# A minibinder against an S1 RNA-binding domain protein

Target, an S1 RNA-binding domain-containing transcription accessory protein from Lactobacillales: MNIGFETLKDIINALIQPGRDMRDSMSGPLLRKDVLSMEDLQAGMEIKGTVRNVLDFGAFVDIGVKQDGLVHISKLSPKFVKKPNDIVSVGEIVTVWIEQVDLQKGRISLTMIDPGESK

Starting binder, 80 residues: SLEEIVRRIMRLATDPNATEEEAREALARFKRYVDENGISYEEARMILSEIIHIYWFQIPDVLLAVMTELMEELRELENQ

The two are predicted to dock like this:
């Protein structure tokens, strides 16, 4: 009962705290959009984002706004995914589409499954 | 029953005042049910993952943390 639990708590706390500190990373074109409010996001938008954390239920992706969005494990690939780390890694730049934004809760759901490739 | 246990977790998922004690009690009941009824740990993790998916916009931080902790525990047990 050691490092894993404390590390997980720290990761969750950092991801879900309002007003995440944006000063730690200034690379990549999407970081310039960190002055854009979450009100600019619309369902269906295609955005490049950086994977910040990978948990058993999905991946948290920084898309250039105050809050990271969640790509649930069911949305990482159209094929069955056993472990999110088989599909994505921390630091990887991925293409995502906005599924839903809740401005009051400060939460975003994302998909990595291209809605244009649905058959 | 599984339905009653999952319904309790779902009620906590929409309760902004849910406590760590309530979350741990509910998830302990879920784990016990899983063990007693031969539900695979992979299926149990899928159930919890789906609850997080459905309630992503409401789930309190404390419940999310406890659920994530159990999911990791179940994955480790599956790999033994």
């Amino acid at each position: 009962m050691n490092i894993g639990f404390e590390t997980l708590k720290d990761i969750i706390n950092a991801l879900i705290q309002p007003g995440r500190d944006m000063r730690d990373s200034m690379s990549g074109p999407l970081l310039r959009k960190d002055v854009l409010s979450m009100e600019d996001l619309q369902a269906g938008m295609e955005i490049k984002g950086t994977v910040r954390n990978v948990l058993d239920f999905g991946a948290f992706v920084d898309i250039g706004v105050k809050q990271d969005g969640l790509v649930h494990i069911s949305k990482l690939s159209p094929k069955f995914v056993k472990k999110p780390n088989d599909i994505v890694s921390v630091g990887e730049i991925v293409t995502v589409w906005i599924e839903q934004v809740d401005l009051q809760k400060g939460r975003i759901s994302l998909t990595m499954i291209d809605p244009g490739e649905s058959k | 029953s599984l339905e009653e246990i999952v319904r309790r977790i779902m009620r906590l998922a929409t309760d902004p005042n849910a406590t760590e004690e309530e979350a741990r009690e509910a998830l302990a009941r879920f784990k016990r049910y899983v063990d007693e009824n031969g539900i695979s740990y992979e299926e149990a993790r899928m159930i919890l993952s789906e609850i997080i998916h459905i309630y992503w916009f409401q789930i309190p931080d404390v419940l999310l943390a406890v659920m994530t902790e159990l999911m990791e525990e179940l994955r480790e047990l599956e790999n033994q």

The site combines target strands, carrying F60, L70, H72, Q100, D102 and R107 to S109, with a loop bearing D56 and F57. Binder helices 3 and 4 both meet that loop, while the binder loop joining them lies against the strands. Each chain starts with an F57 of its own.

All structures here are predicted, and effects on binding are computed from their interfaces rather than measured.

## Helix 4 and the connecting loop

Q: Binder T68, on helix 4, rests against target L8, I12 and F57. What does T68I do in round 1?

A: The calculation disfavors it, so the starting design remains the incumbent, the best so far. No reliable pose emerges to show why.

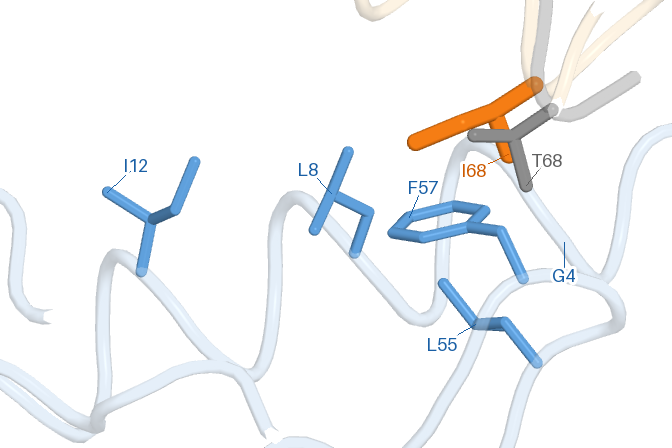
T68I, with the old side chain in gray, the new in orange, and target residues including L8, I12 and F57 in blue. In every panel, a dashed line is a polar contact in that particular model; the text follows the consensus of the predictions, so the two can differ.

Q: Round 2 tries Q58D/T68Y, changing that same threonine and binder Q58, which grazes target R107. How does the pair fare?

A: It is far less likely to bind, by the model, which cannot place it with confidence. Tyrosine may be too bulky, but either mutation could be responsible.

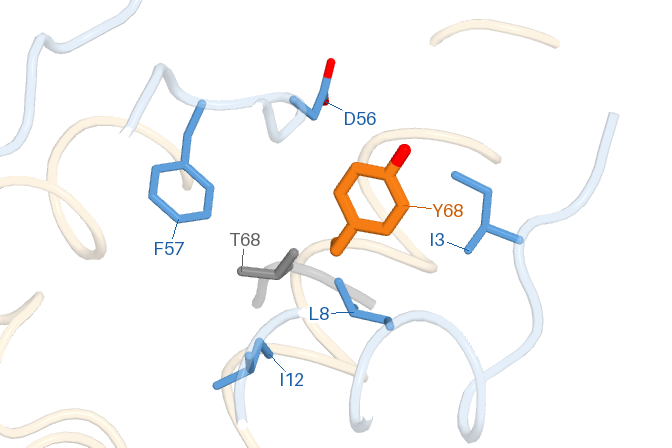
T68Y near target L8, I12, D56 and F57.

Q: In the binder's loop, F57 lies against target Q100, D102, R107, I108 and S109, while Q58 grazes R107. What comes of F57L/Q58E in round 3?

A: The calculation favors the pair, and it becomes the incumbent. L57 keeps target Q100, D102 and R107, and E58 brushes target K105 and R107. Leucine may fit more easily, or glutamate may suit these positive neighbors, but neither is tested alone.

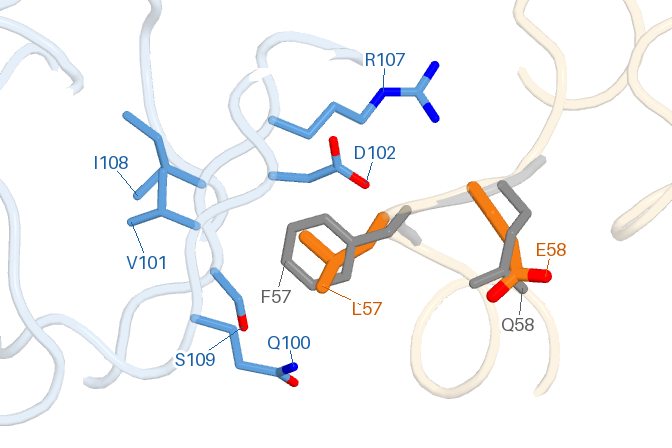
F57L/Q58E beside target Q100, D102 and R107 to S109.

## In and around the contact helices

Q: Round 4 makes E20D on binder helix 2, where E20 has no steady target contact. Does it matter?

A: By the model, binding is about as likely as before, and the incumbent stays. The pose shifts, but D20 finds no lasting partner either.

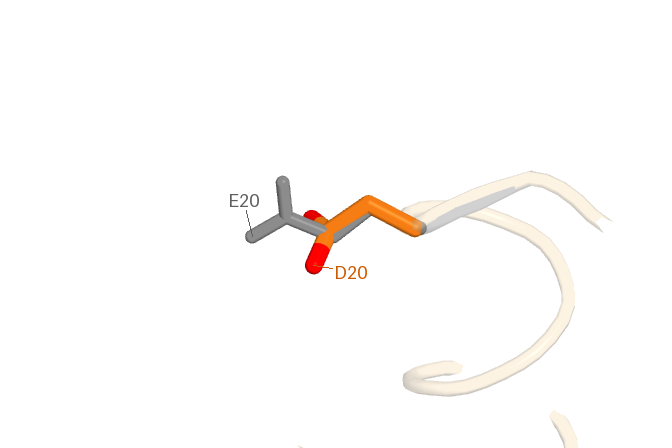
E20D, with the old binder laid onto the new pose and no target residue near enough to draw.

Q: Binder R45 forms a salt bridge with target D56, and binder P60 skims target K105 and R107. What about R45Y/P60L in round 5?

A: The calculation strongly disfavors it and yields no dependable pose. Tyrosine cannot supply arginine's charge, and losing proline may loosen the loop, so either could contribute.

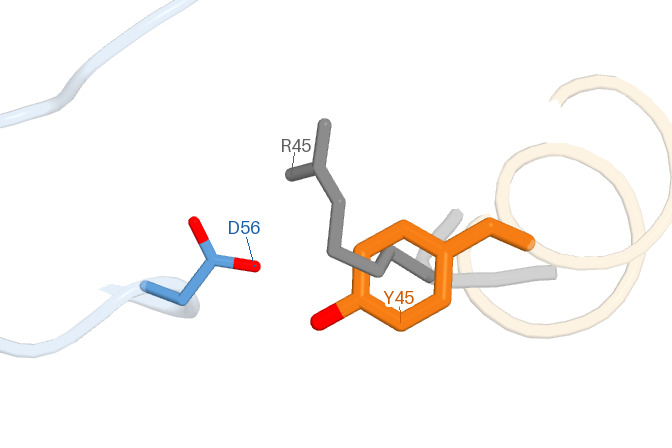
R45Y near target D56, with the variant laid onto the earlier pose.

Q: Round 6 applies T68I to the current incumbent, whose T68 contacts target L8 and F57. What happens in this background?

A: The variant is less likely to bind, by the model. I68 meets the same residues, so the contacts do not explain the drop.

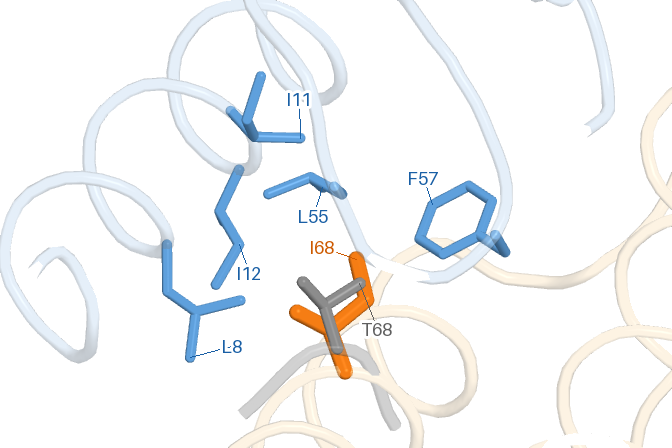
T68I among target L8, I11, I12, L55 and F57.

Q: Binder H53, on helix 3, leans on target H72. How does H53N fare in round 7?

A: It is more likely to bind, by the model, and is carried forward. N53 still meets H72, while binder E42 gains a salt bridge to target K82 and binder S49 settles against target F57. The smaller polar side chain may let the helix seat better.

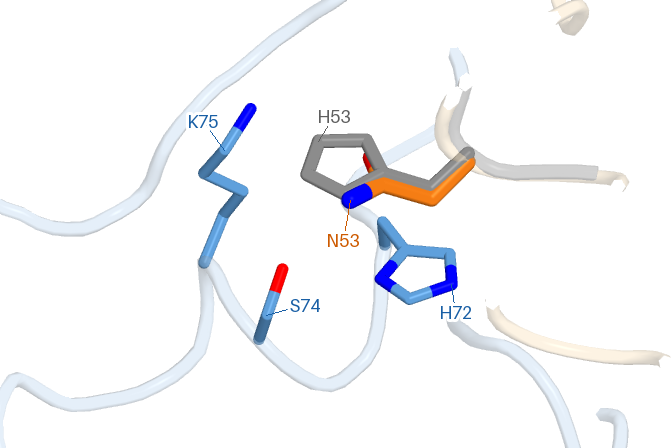
H53N beside target H72, S74 and K75.

Q: Binder T68 now only brushes target L55 and F57. What does T68Y do alone in round 8?

A: The calculation strongly disfavors it. Y68 presses against both residues, but the pose shifts and binder S49 loses target F57. Together with the isoleucine results, this suggests that extra bulk is poorly accommodated here.

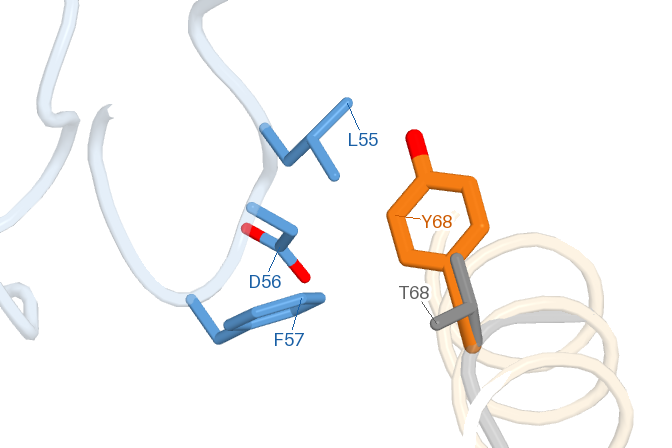
T68Y by target L55, D56 and F57, with the old binder laid onto the new pose.

## The loop and its flanking helices

Q: Binder L57 lies against target Q100, D102 and R107. What follows from L57V in round 9?

A: Binding becomes far less likely, by the model. V57 loses target D102, the pose moves, and the contacts binder E42 and S49 gained in round 7 disappear. Valine's shorter reach, or its branching next to the backbone, may be the cause.

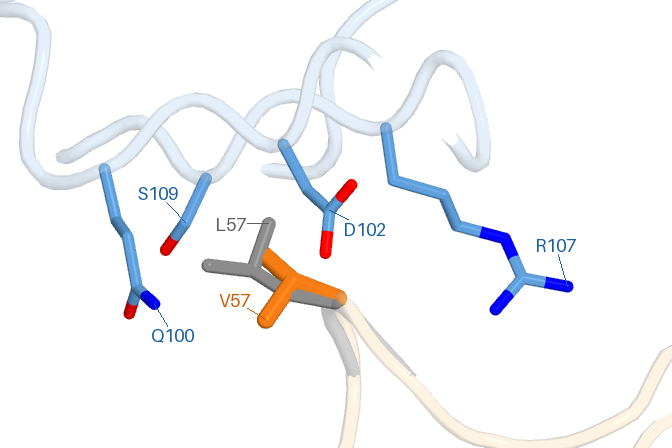
L57V near target Q100, D102 and R107, with the old binder laid onto the new pose.

Q: Round 10 changes that same leucine and binder L64, which lightly touches target F57 and R107. How does L57I/L64F do?

A: The pair is disfavored by the calculation. Yet I57 adds target I108 and S109, and F64 sits against target F57, so more contact need not help. Isoleucine branches as valine does, a possible shared drawback, though F64 could equally be responsible.

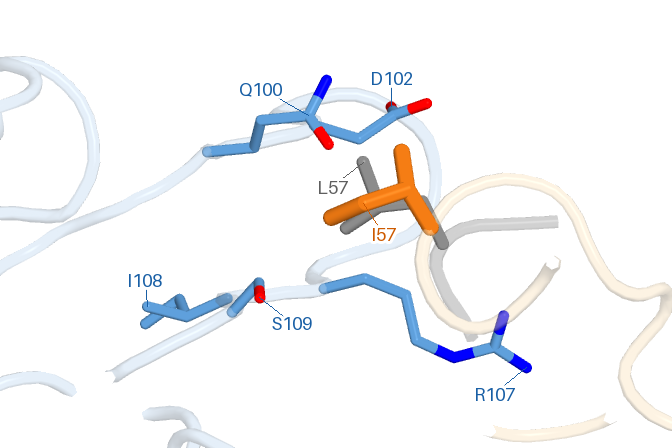
L57I beside target Q100, D102 and R107 to S109.

Q: Binder I52 rests on target F57. What does I52V do in round 11?

A: It is strongly disfavored by the calculation. V52 keeps F57, binder M10 gains target L15 and I16, and binder M46 gains target F5. However, binder E42 loses target K82 and binder M71 loses target D56. Shortening this side chain may upset packing across both contact helices.

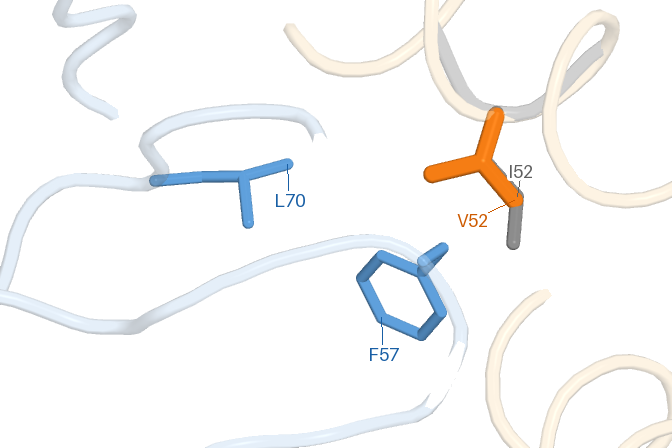
I52V near target F57 and L70, with the old binder laid onto the new pose.

Q: Binder I59 hydrogen-bonds through its backbone to target R107. What is the effect of I59G in round 12?

A: By the model, it is far less likely to bind, and no trustworthy pose appears. Glycine retains the backbone groups, but its flexibility and missing side chain may leave them poorly positioned.

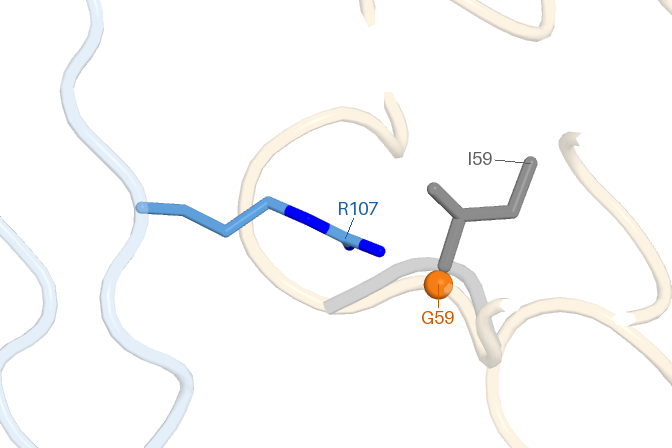
I59G near target R107, with the variant laid onto the earlier pose.

## The faces of helices 3 and 4

Q: Binder S49 touches target F57 and hydrogen-bonds to target H72 through both backbone and side chain. How does S49T fare in round 13?

A: The calculation disfavors it heavily. T49 packs against both residues and keeps the backbone bond, but the side-chain bond goes, and binder M71 loses target D56. The added methyl may turn the hydroxyl away from H72.

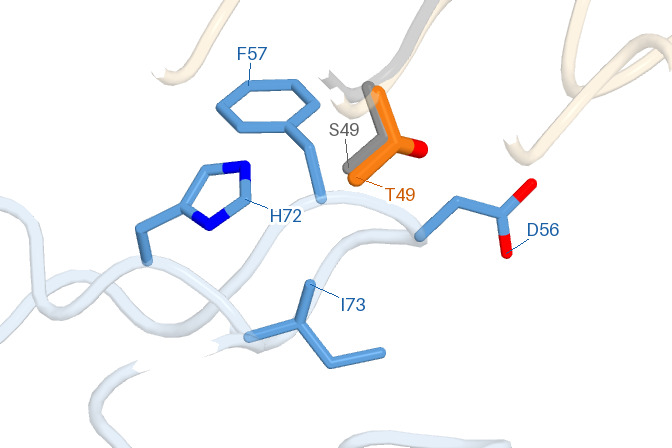
S49T among target D56, F57, H72 and I73.

Q: Binder M71 lies across target D56 and F57. What does round 14's M71Q bring?

A: The variant is much less likely to bind, by the model, and its placement is uncertain. A polar amide probably substitutes poorly for methionine against the aromatic ring.

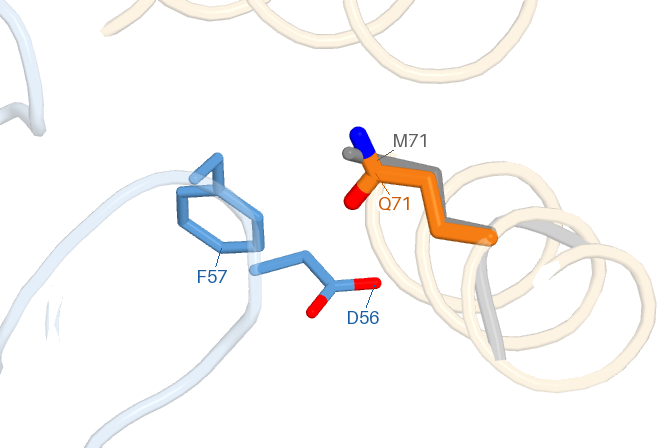
M71Q by target D56 and F57, with the variant laid onto the earlier pose.

Q: Binder E72 has no consistent partner on the target. What happens with E72M in round 15?

A: The calculation strongly disfavors it. The pose shifts and M72 just reaches target D56, which does little to explain so large an effect.

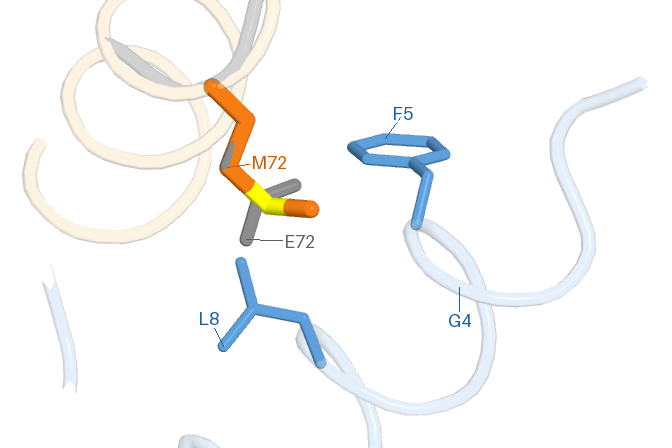
E72M near target G4, F5 and L8, with the old binder laid onto the new pose.

## The loop backbone and the periphery

Q: Round 16 returns to binder I59, with its backbone bond to target R107. What does I59L do?

A: It is favored by the calculation and becomes the incumbent. The same bond persists, so the contacts leave the gain unexplained. Considering glycine too, a hydrophobic side chain may support the loop, with leucine's shape fitting best.

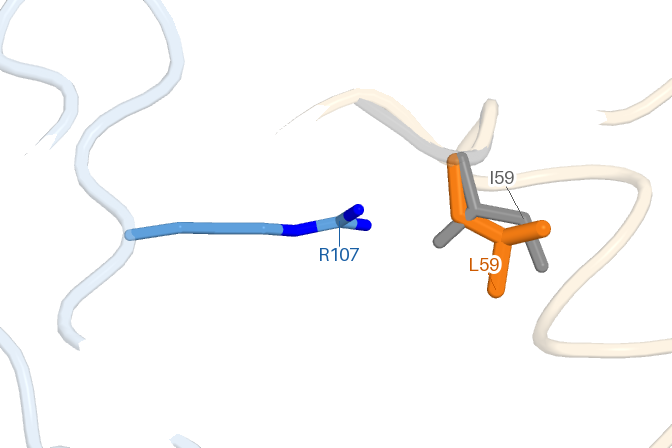
I59L near target R107, with the old binder laid onto the new pose.

Q: Neither binder E20 nor A65 contacts the target steadily. How does E20Q/A65E fare in round 17?

A: The calculation has no clear preference, and the incumbent stays. Although the pose moves, neither new residue finds a regular partner.

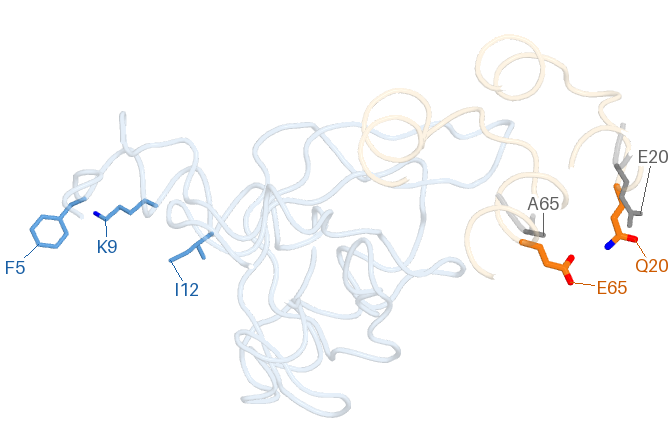
E20Q/A65E, with target F5, K9 and I12.

## What the target asks of a binder

The overall best design carries H53N/F57L/Q58E/I59L: SLEEIVRRIMRLATDPNATEEEAREALARFKRYVDENGISYEEARMILSEIINIYWLELPDVLLAVMTELMEELRELENQ

It is far more likely to bind than the start, by the model, and its interface is confidently predicted.

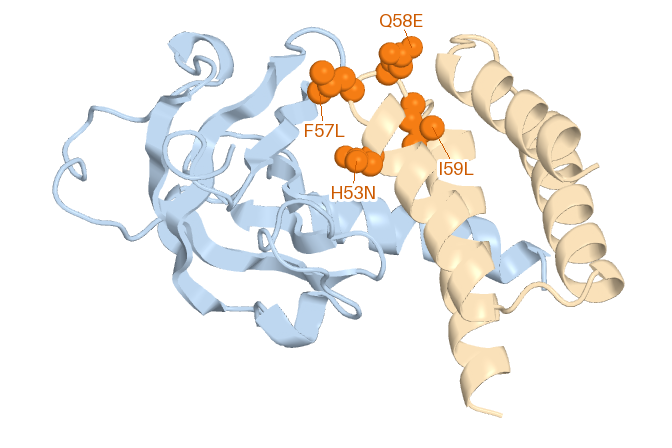
The whole final complex, with the target pale blue, the binder pale orange and side chains that differ from the start as orange spheres.

The predictions favor hydrophobic side chains around target F57, supplied by binder I52, L64 and M71. Near target H72 they favor compact polar ones: binder S49 hydrogen-bonds to it, while N53 rests against it and hydrogen-bonds to target S74. Complementary charges complete the helices, with binder R45 and R75 pairing with target D56, E42 with target K82, and D61 with target R107.

In the binder's loop, the aromatic W56, never mutated here, covers target F60, L70, R107 and S109 and hydrogen-bonds to R107 and I108. The preferred loop has leucines at 57 and 59, though the benefit of L57 cannot be separated from that of E58.

The predictions argue against added bulk at binder position 68, valine at 52 or 57, threonine at 49, glycine at 59, glutamine at 71 and methionine at 72. They generally favor preserving the fit of both helices and the loop over adding contact at any one position.